# Fitting a minibinder to the loops and helices of Gin

A surface made of both loops and helices poses a mixed chemical problem. Greasy and aromatic side chains offer area to bury, but the polar backbone beside them needs new hydrogen-bond partners if water is displaced. This was the problem on Gin, a bacterial inhibitor of sigma-G, and the design facing it was a 92-residue minibinder.

The Gin target sequence: MRINCVICGKEDLDKDAIGINKKLLGIDITNYYCMECLAAYLGCTVQELFDKIQDFKDEGCTLFK

The starting binder: NNLLYLYVMQQSQPVREAYGMVVVIAKPIEGEALEKALSNFRKVISKYSRRDLEILAEIVEYMISEAEGEDEKRAEKLKKILEVVREVIREQ

Modelled complex:
């Protein structure tokens, strides 16, 4: 159940990080990014990712549970 | 480059995921962080099929040709990535 960042190796990504990876990159991905590396991939800020996670939670998305 | 992206999106999930890793590694990552990212990349692609690895190499070669003359630091990182891909191919 432990998932580490595929780029920097940050250990034990939390449910929010896993959820936003699945939501933005695909439910079936095998490689996950920490918030910083995902932000770099997408060309956005970590805060924008946190805001997006909250938006999805507000819409009822269950990928963050 | 829209043509590269469209080509990548038609490939297998392993190739598409590896492309994403290449994009991140080619950004301003240097020193020990770069070496760690390259090591992790190698681990991921070590289980890829020869066909997927050859397609990945072609994608990185194209990215190198686009970066040369424009962004030499990016081109140098892409060449390191390509060498990792080729080493994995040779080990199969």
């Amino acid at each position: 159940m432990r998932i580490n960042c595929v780029i920097c190796g940050k250990e034990d990504l939390d449910k929010d990080a896993i959820g936003i990876n699945k939501k933005l990159l695909g439910i079936d991905i095998t490689n996950y990014y920490c918030m910083e590396c995902l932000a770099a991939y997408l060309g956005c800020t970590v805060q924008e990712l946190f805001d997006k996670i909250q938006d999805f939670k507000d819409e009822g998305c269950t990928l963050f549970k | 480059n829209n043509l590269l992206y469209l080509y990548v999106m038609q490939q297998s999930q392993p190739v598409r995921e590896a492309y994403g890793m290449v994009v991140v590694i080619a950004k301003p990552i240097e020193g020990e962080a770069l070496e760690k990212a390259l090591s992790n990349f190698r681990k991921v692609i070590s289980k890829y099929s020869r066909r997927d690895l050859e397609i990945l190499a072609e994608i990185v070669e194209y990215m190198i040709s686009e970066a040369e003359g424009e962004d030499e630091k990016r081109a140098e990182k892409l060449k390191k990535i390509l060498e990792v891909v080729r080493e994995v191919i040779r080990e199969q």

All structures and binding effects here were computed, not measured in a laboratory. Each variant was built on the best design up to that point, called the template, and compared with it. Substitutions always refer to the binder.

## The middle of helix 2 and the face of helix 3

Introducing G20W and V44N together gave much looser predicted binding. The binder's G20, in helix 2, had only grazed Gin's Y33 and Y41, while its V44, in helix 3, had rested against Gin's N31. The variant could not be placed on the target with confidence. Tryptophan may have been too bulky, or the valine contact may have been missed, but the pair could not be separated.

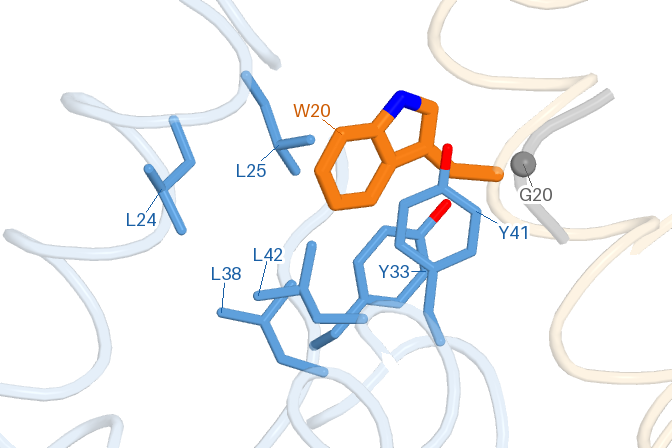
G20W near Gin's L25, Y33 and Y41, with the old side chain in gray, the new one in orange and target residues in blue. In every panel, a dashed line is a polar contact in that particular model; only those that persist from model to model count as bonds in the text.

What M21Q did was reduce predicted binding. The binder's M21 had lain against Gin's V6 and I7, with a backbone hydrogen bond to Gin's Y33, and the variant had no reliable docked position. Glutamine is about as long as methionine, so the likely trouble was a polar amide facing greasy side chains.

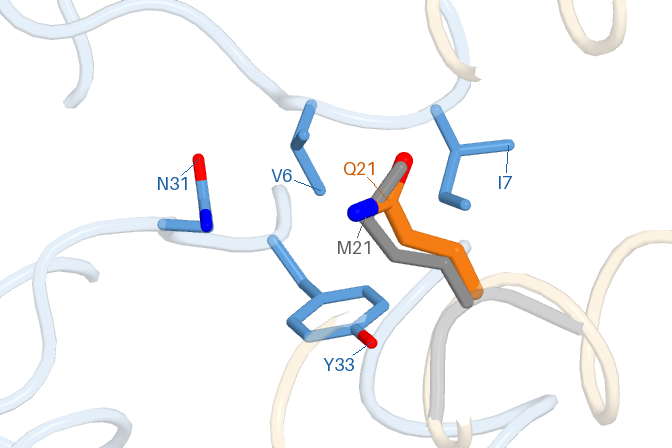
M21Q with Gin's V6, I7, N31 and Y33.

The complex bearing N40Q was also predicted to be looser than the template's. The binder's N40, in helix 3, had hydrogen-bonded to the backbone of Gin's I7. With glutamine, the modelled arrangement was uncertain. The amide was still available, but an extra methylene may have carried it past its partner.

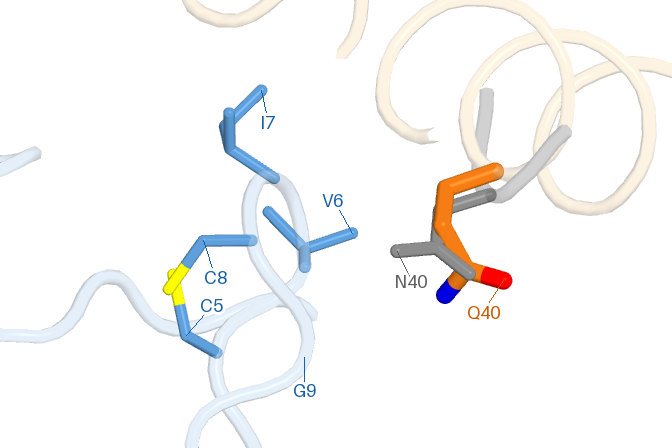
N40Q beside Gin's loop from C5 to G9.

G20R appeared to improve predicted binding greatly. Where glycine had hardly reached the target, arginine settled against Gin's L25 and Y41, although the binder's K27 stopped leaning on Gin's A40. Arginine plausibly suited this spot because its flexible stem can cover hydrophobic surface while its charged tip stays near water or an aromatic ring. This variant became the template.

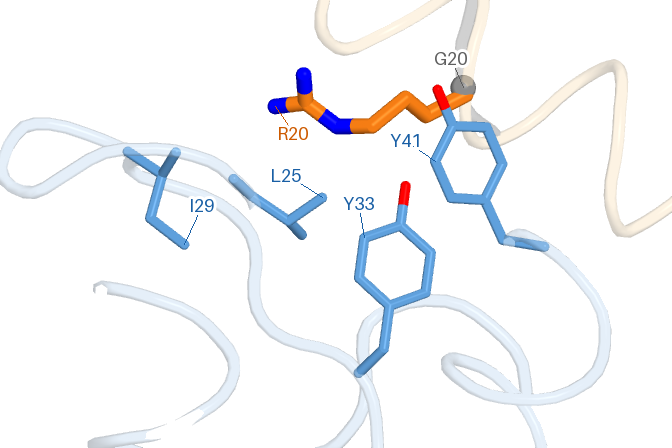
G20R among Gin's L25, I29, Y33 and Y41.

## The early part of helix 2

Against the new template, E17D lost heavily on predicted binding. The binder's E17 had nestled against Gin's I29 and T30 and hydrogen-bonded to both the backbone and side chains of T30 and N31. Aspartate only brushed Gin's N31 and Y33. The binder's Q13 and K27 also lost their hydrogen bonds to the target backbone, despite some new packing by its V24 and K27. Since the charge was unchanged, shorter reach was the likely cause.

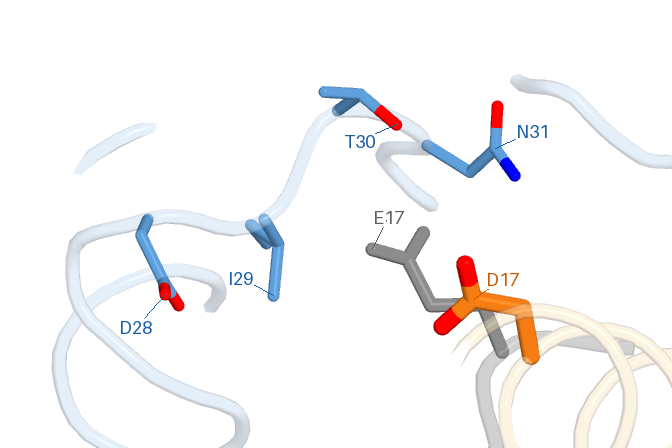
E17D beside Gin's D28, I29, T30 and N31.

## Helix 5

In the variant with K73E and K80E, predicted recognition of Gin was intact. Neither helix 5 position made lasting contact with the target, before or after. The binder's K27 regained its packing against Gin's A40, to no evident benefit, and the template was unchanged.

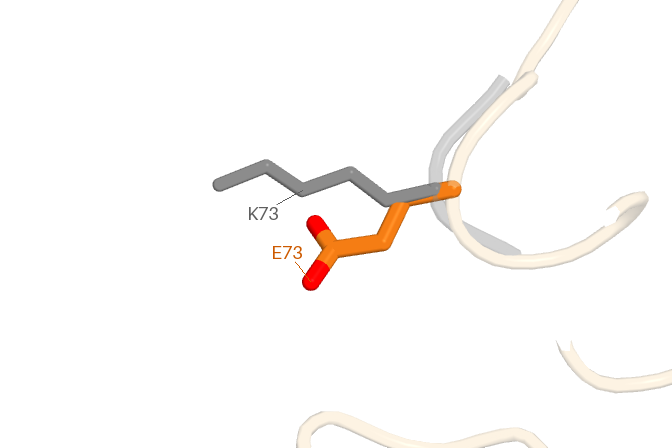
K73E, with no target residue near enough to draw.

## Around Gin's I7 and the ends of helix 2

Putting in I25F made the modelled binding far looser. The binder's I25 had sat against Gin's I7, and no dependable pose emerged with phenylalanine. Both residues are hydrophobic, which suggests that size and shape mattered: a broad, rigid ring may not fit where a compact, branched chain did.

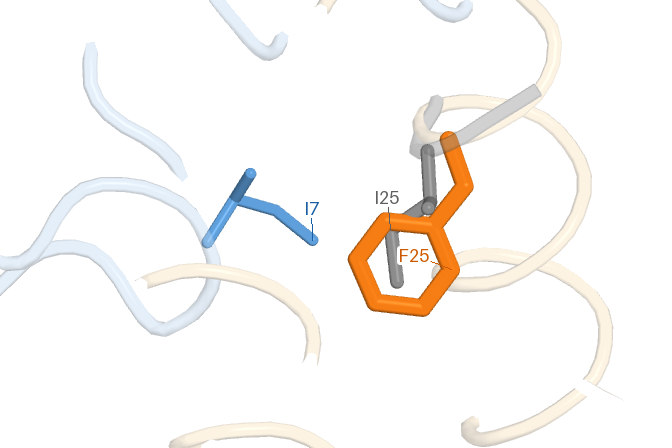
I25F next to Gin's I7.

The effect of Q13M with A37L was to reduce predicted binding. The binder's Q13 had hydrogen-bonded to the backbone of Gin's D28, whereas methionine merely skimmed D28 and T30. In helix 3, leucine kept alanine's contact with Gin's I7 and added C8. The binder's V24 and K27 gained contacts too, but its E17 lost touch with Gin's I29 and the N31 backbone. The added packing perhaps failed to repay a weakened polar network, though neither substitution was tested alone.

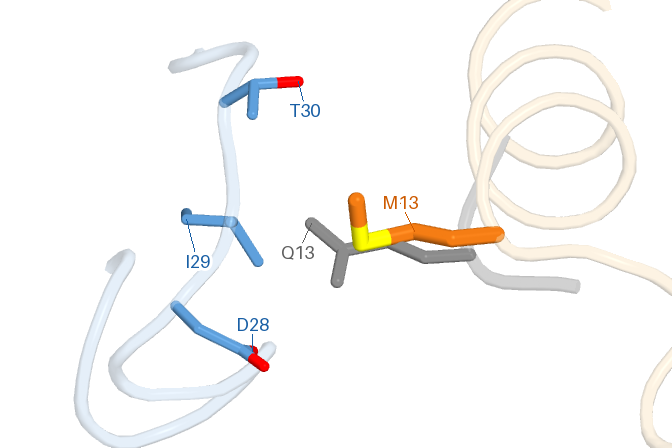
Q13M near Gin's D28, I29 and T30.

With P28K and I29E, the complex was predicted to be tighter than the template's. Neither original residue had made steady contact with Gin. The new K28, at the end of helix 2, lay along Gin's E36, C37 and A40, and the new E29, in the following loop, met Gin's I7. The binder's V24 also reached Gin's C37. A lysine beside the target's acidic E36 makes chemical sense, and removing proline may have let the helix end adjust, but the credit belonged to the pair. Both were carried into the template.

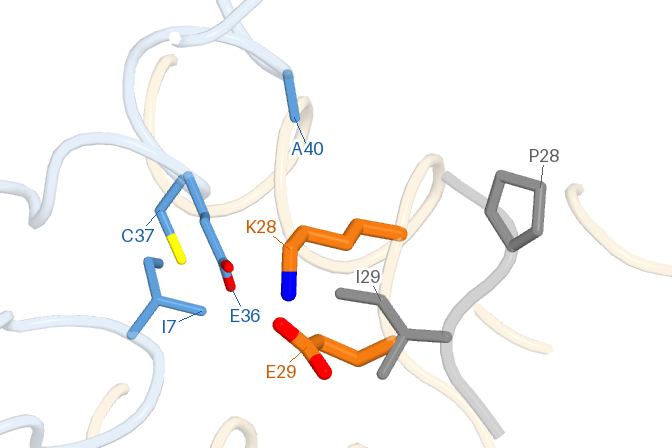
P28K and I29E with Gin's I7, E36, C37 and A40.

E29R appeared to impair binding in the predictions. Glutamate had rested on Gin's I7, but arginine made only glancing contact with I7 and C37. The binder's K28 came away from Gin's E36 and C37, and its A37 from Gin's I7. A second positive charge next to K28 may have unsettled this corner, so E29 stayed.

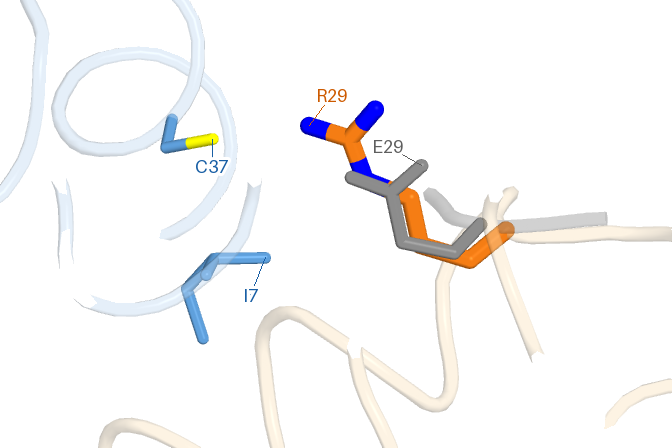
E29R near Gin's I7 and C37.

## Helices 3, 4 and 5

Against the template, F41L with K73E tied on predicted binding. The binder's position 41 belongs to helix 3, which does meet Gin, but neither phenylalanine nor leucine there held a target contact. Position 73 was likewise out of touch, and the pair was not kept.

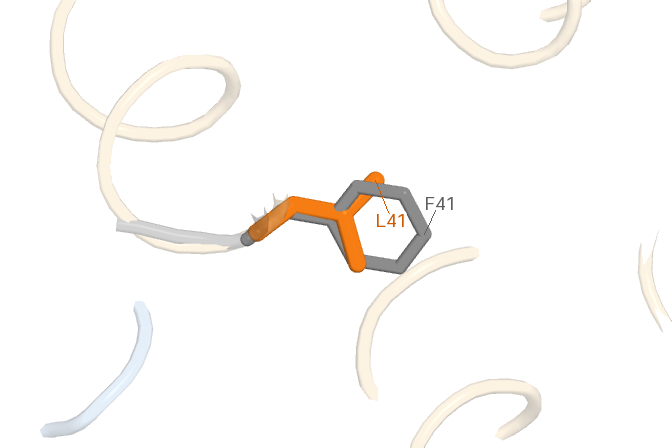
F41L, with no target residue within drawing range.

In the variant combining R51K and K73E, computed recognition was essentially unchanged. The helix 4 substitution exchanged one positive side chain for another, and neither position engaged Gin in either form. The template stayed as it was.

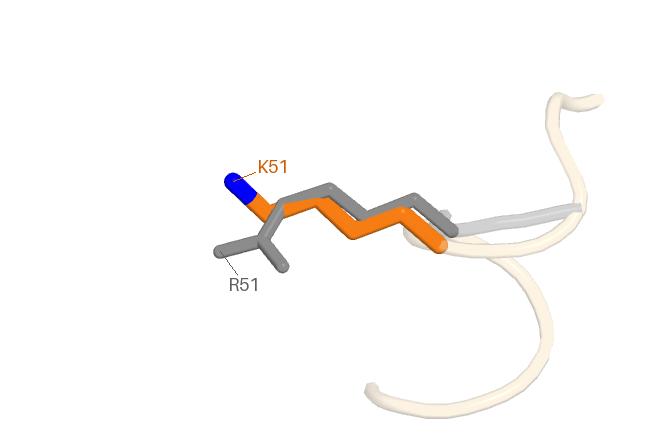
R51K, with no target residue close enough to show.

Introducing R51K with I55E left predicted binding steady. Replacing isoleucine with an acid is a considerable chemical change, but both helix 4 positions stayed clear of the target, which probably explains the tolerance. Neither substitution was adopted.

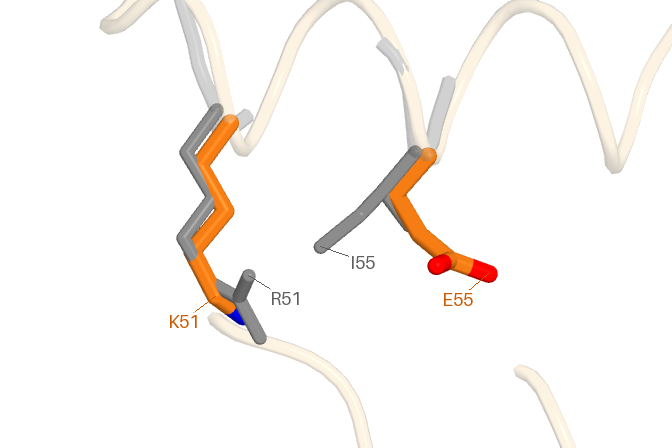
R51K and I55E, with no target residue nearby to draw.

## Helix 2 along Gin's tyrosines, and helix 5

What R20L and K27F did together was sharply reduce predicted binding. In this template, the binder's R20 lay against Gin's L25, Y33 and Y41, and its K27 hydrogen-bonded to the backbone of Gin's A40. The variant yielded no trustworthy pose. Both substitutions removed a positive charge, and phenylalanine cannot replace lysine as a hydrogen-bond donor, but this variant could not show which loss mattered.

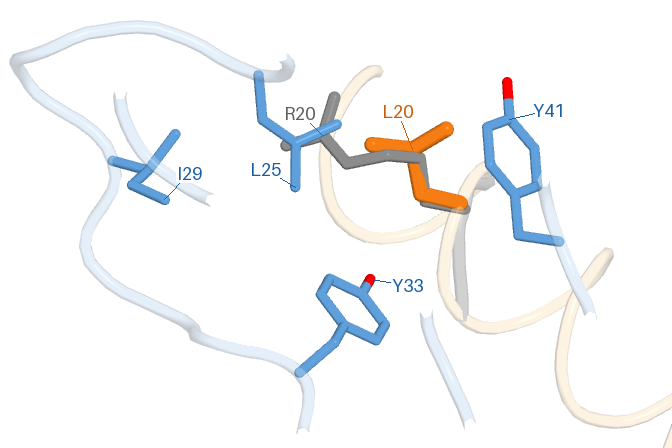
R20L with Gin's L25, I29, Y33 and Y41.

The complex bearing K73E alone was predicted to be no different from the template's. As in the earlier combinations, neither lysine nor glutamate at this helix 5 position had a stable contact with Gin, and the lysine was retained.

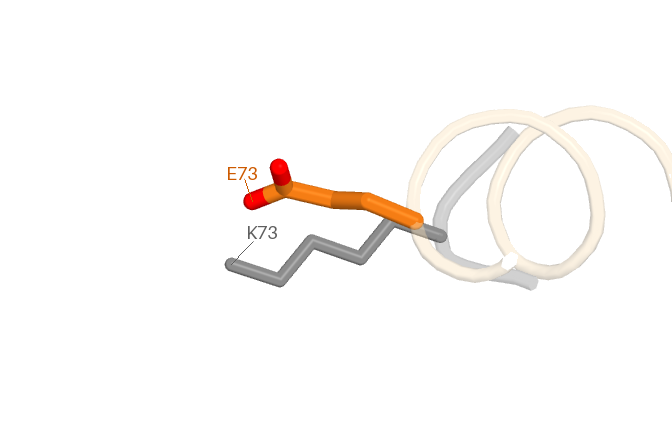
K73E, shown without target residues because none is close enough.

R20L by itself appeared to impair predicted binding severely. Leucine touched the same Gin residues as arginine, L25, Y33 and Y41, so the contacts did not explain the drop. One inference is that arginine's length or charged tip mattered, perhaps through attraction to the tyrosine rings. That would fit the poorer showing of glycine and of the tryptophan-containing variant as well.

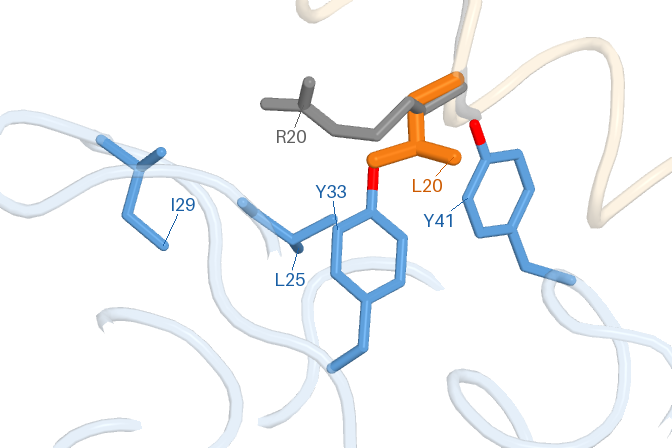
R20L among Gin's L25, I29, Y33 and Y41.

## Gin's A40 helix and its I7 and D28 loops

Against the template, K28Y with K36R lost by a wide margin on predicted binding. Tyrosine at the binder's position 28 stayed against Gin's A40 and hydrogen-bonded to its backbone, but gave up lysine's contacts with E36 and C37. In helix 3, the binder's K36 had hydrogen-bonded to the backbone of Gin's C8, while arginine only grazed I7 and C8. The binder's V24 also lost Gin's Y33 and C37, and its K27 lost the bond to A40. Either substitution could have started this wider loosening.

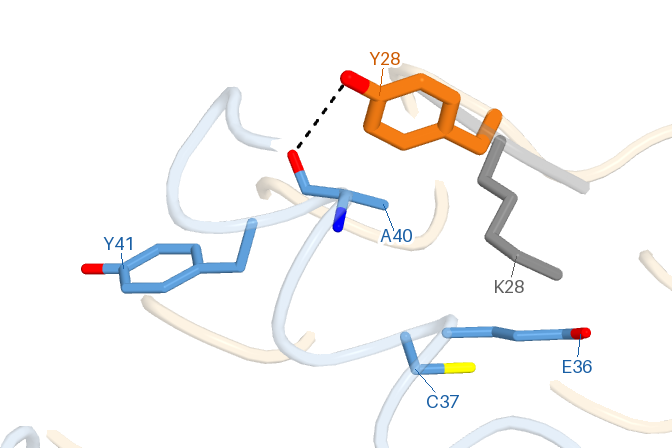
K28Y beside Gin's E36, C37, A40 and Y41.

In the variant with V23N and I25R, predicted recognition was much poorer. The binder's V23 had covered Gin's Y41 and its I25 had met Gin's I7, and the variant had no convincing bound arrangement. Polar groups were probably ill suited to these hydrophobic contacts, and arginine, like phenylalanine before it, may have been too large at position 25. Their separate effects remained unknown.

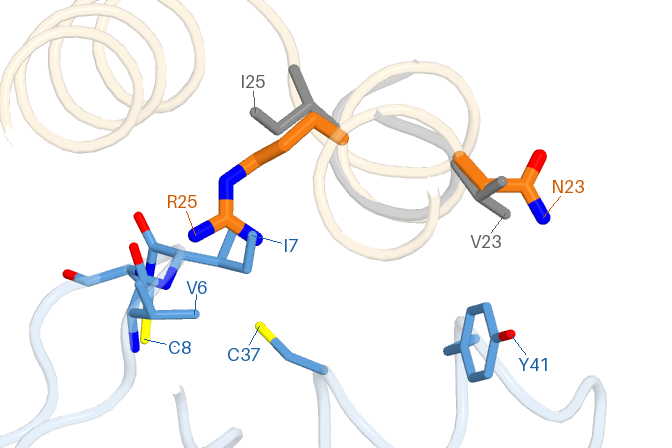
V23N and I25R laid onto the earlier design's pose, with Gin's V6, I7, C8, C37 and Y41.

Bringing in Q13E and A37M gave far looser predicted binding. Methionine at the binder's position 37 touched Gin's I7, just as alanine had. Glutamate at position 13 lost the hydrogen bond to the backbone of Gin's D28, and the binder's E17 slipped from Gin's I29 and lost its bonds to T30, while gaining packing against N31. Glutamate lacks glutamine's donor group and might be repelled by D28, although the methionine could also have contributed.

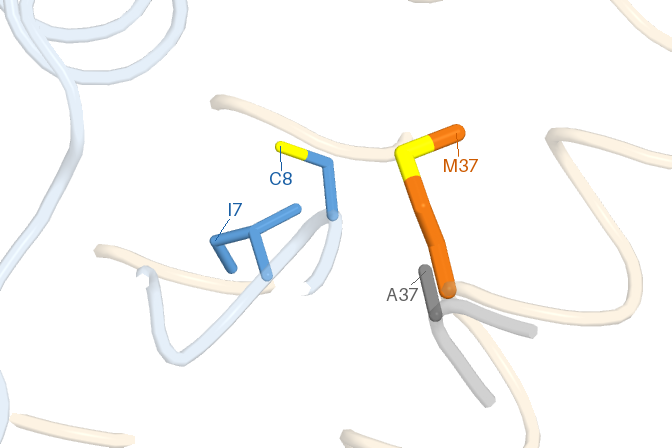
A37M next to Gin's I7 and C8.

## What Gin wants from a binder

The best design carried G20R, P28K and I29E. Its modelled interface was confident, and its predicted binding was far better than that of the starting binder.

The final sequence: NNLLYLYVMQQSQPVREAYRMVVVIAKKEEGEALEKALSNFRKVISKYSRRDLEILAEIVEYMISEAEGEDEKRAEKLKKILEVVREVIREQ

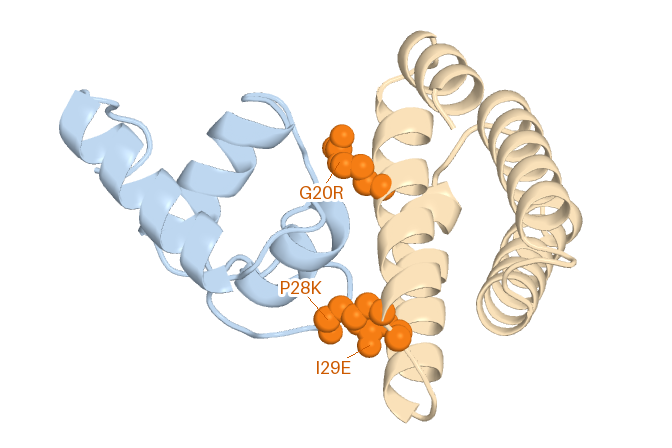
The final complex, with Gin in pale blue, the binder in pale orange and side chains that differ from the start as orange spheres.

The predictions favored a hydrophobic center on binder helix 2: M21 and a compact I25 against Gin's I7, V23 against Gin's Y41, and V24 spanning Gin's I7, Y33, C37 and Y41. Beside it, they favored a long, positive R20 over Gin's L25 and tyrosines. At the helix end, they preferred K28 and E29 as a pair, facing Gin's E36 helix and I7 respectively.

Around that center, they favored polar side chains of the right reach. The binder's E17 bonded to Gin's T30 and N31, and its N40 to the backbone of Gin's I7, and even conservative replacements fared worse. The binder's Q13, K27 and K36 bonded to the backbone at Gin's D28, A40 and C8, while a small A37 sat against Gin's I7, though these four were only ever changed in combinations.

The predictions argued against leucine at binder position 20, a polar amide at 21, an aromatic ring at 25, arginine at 29, and shortening 17 or lengthening 40. The substitutions tried at binder positions 41, 51, 55, 73 and 80, all out of contact with Gin, offered no predicted gain.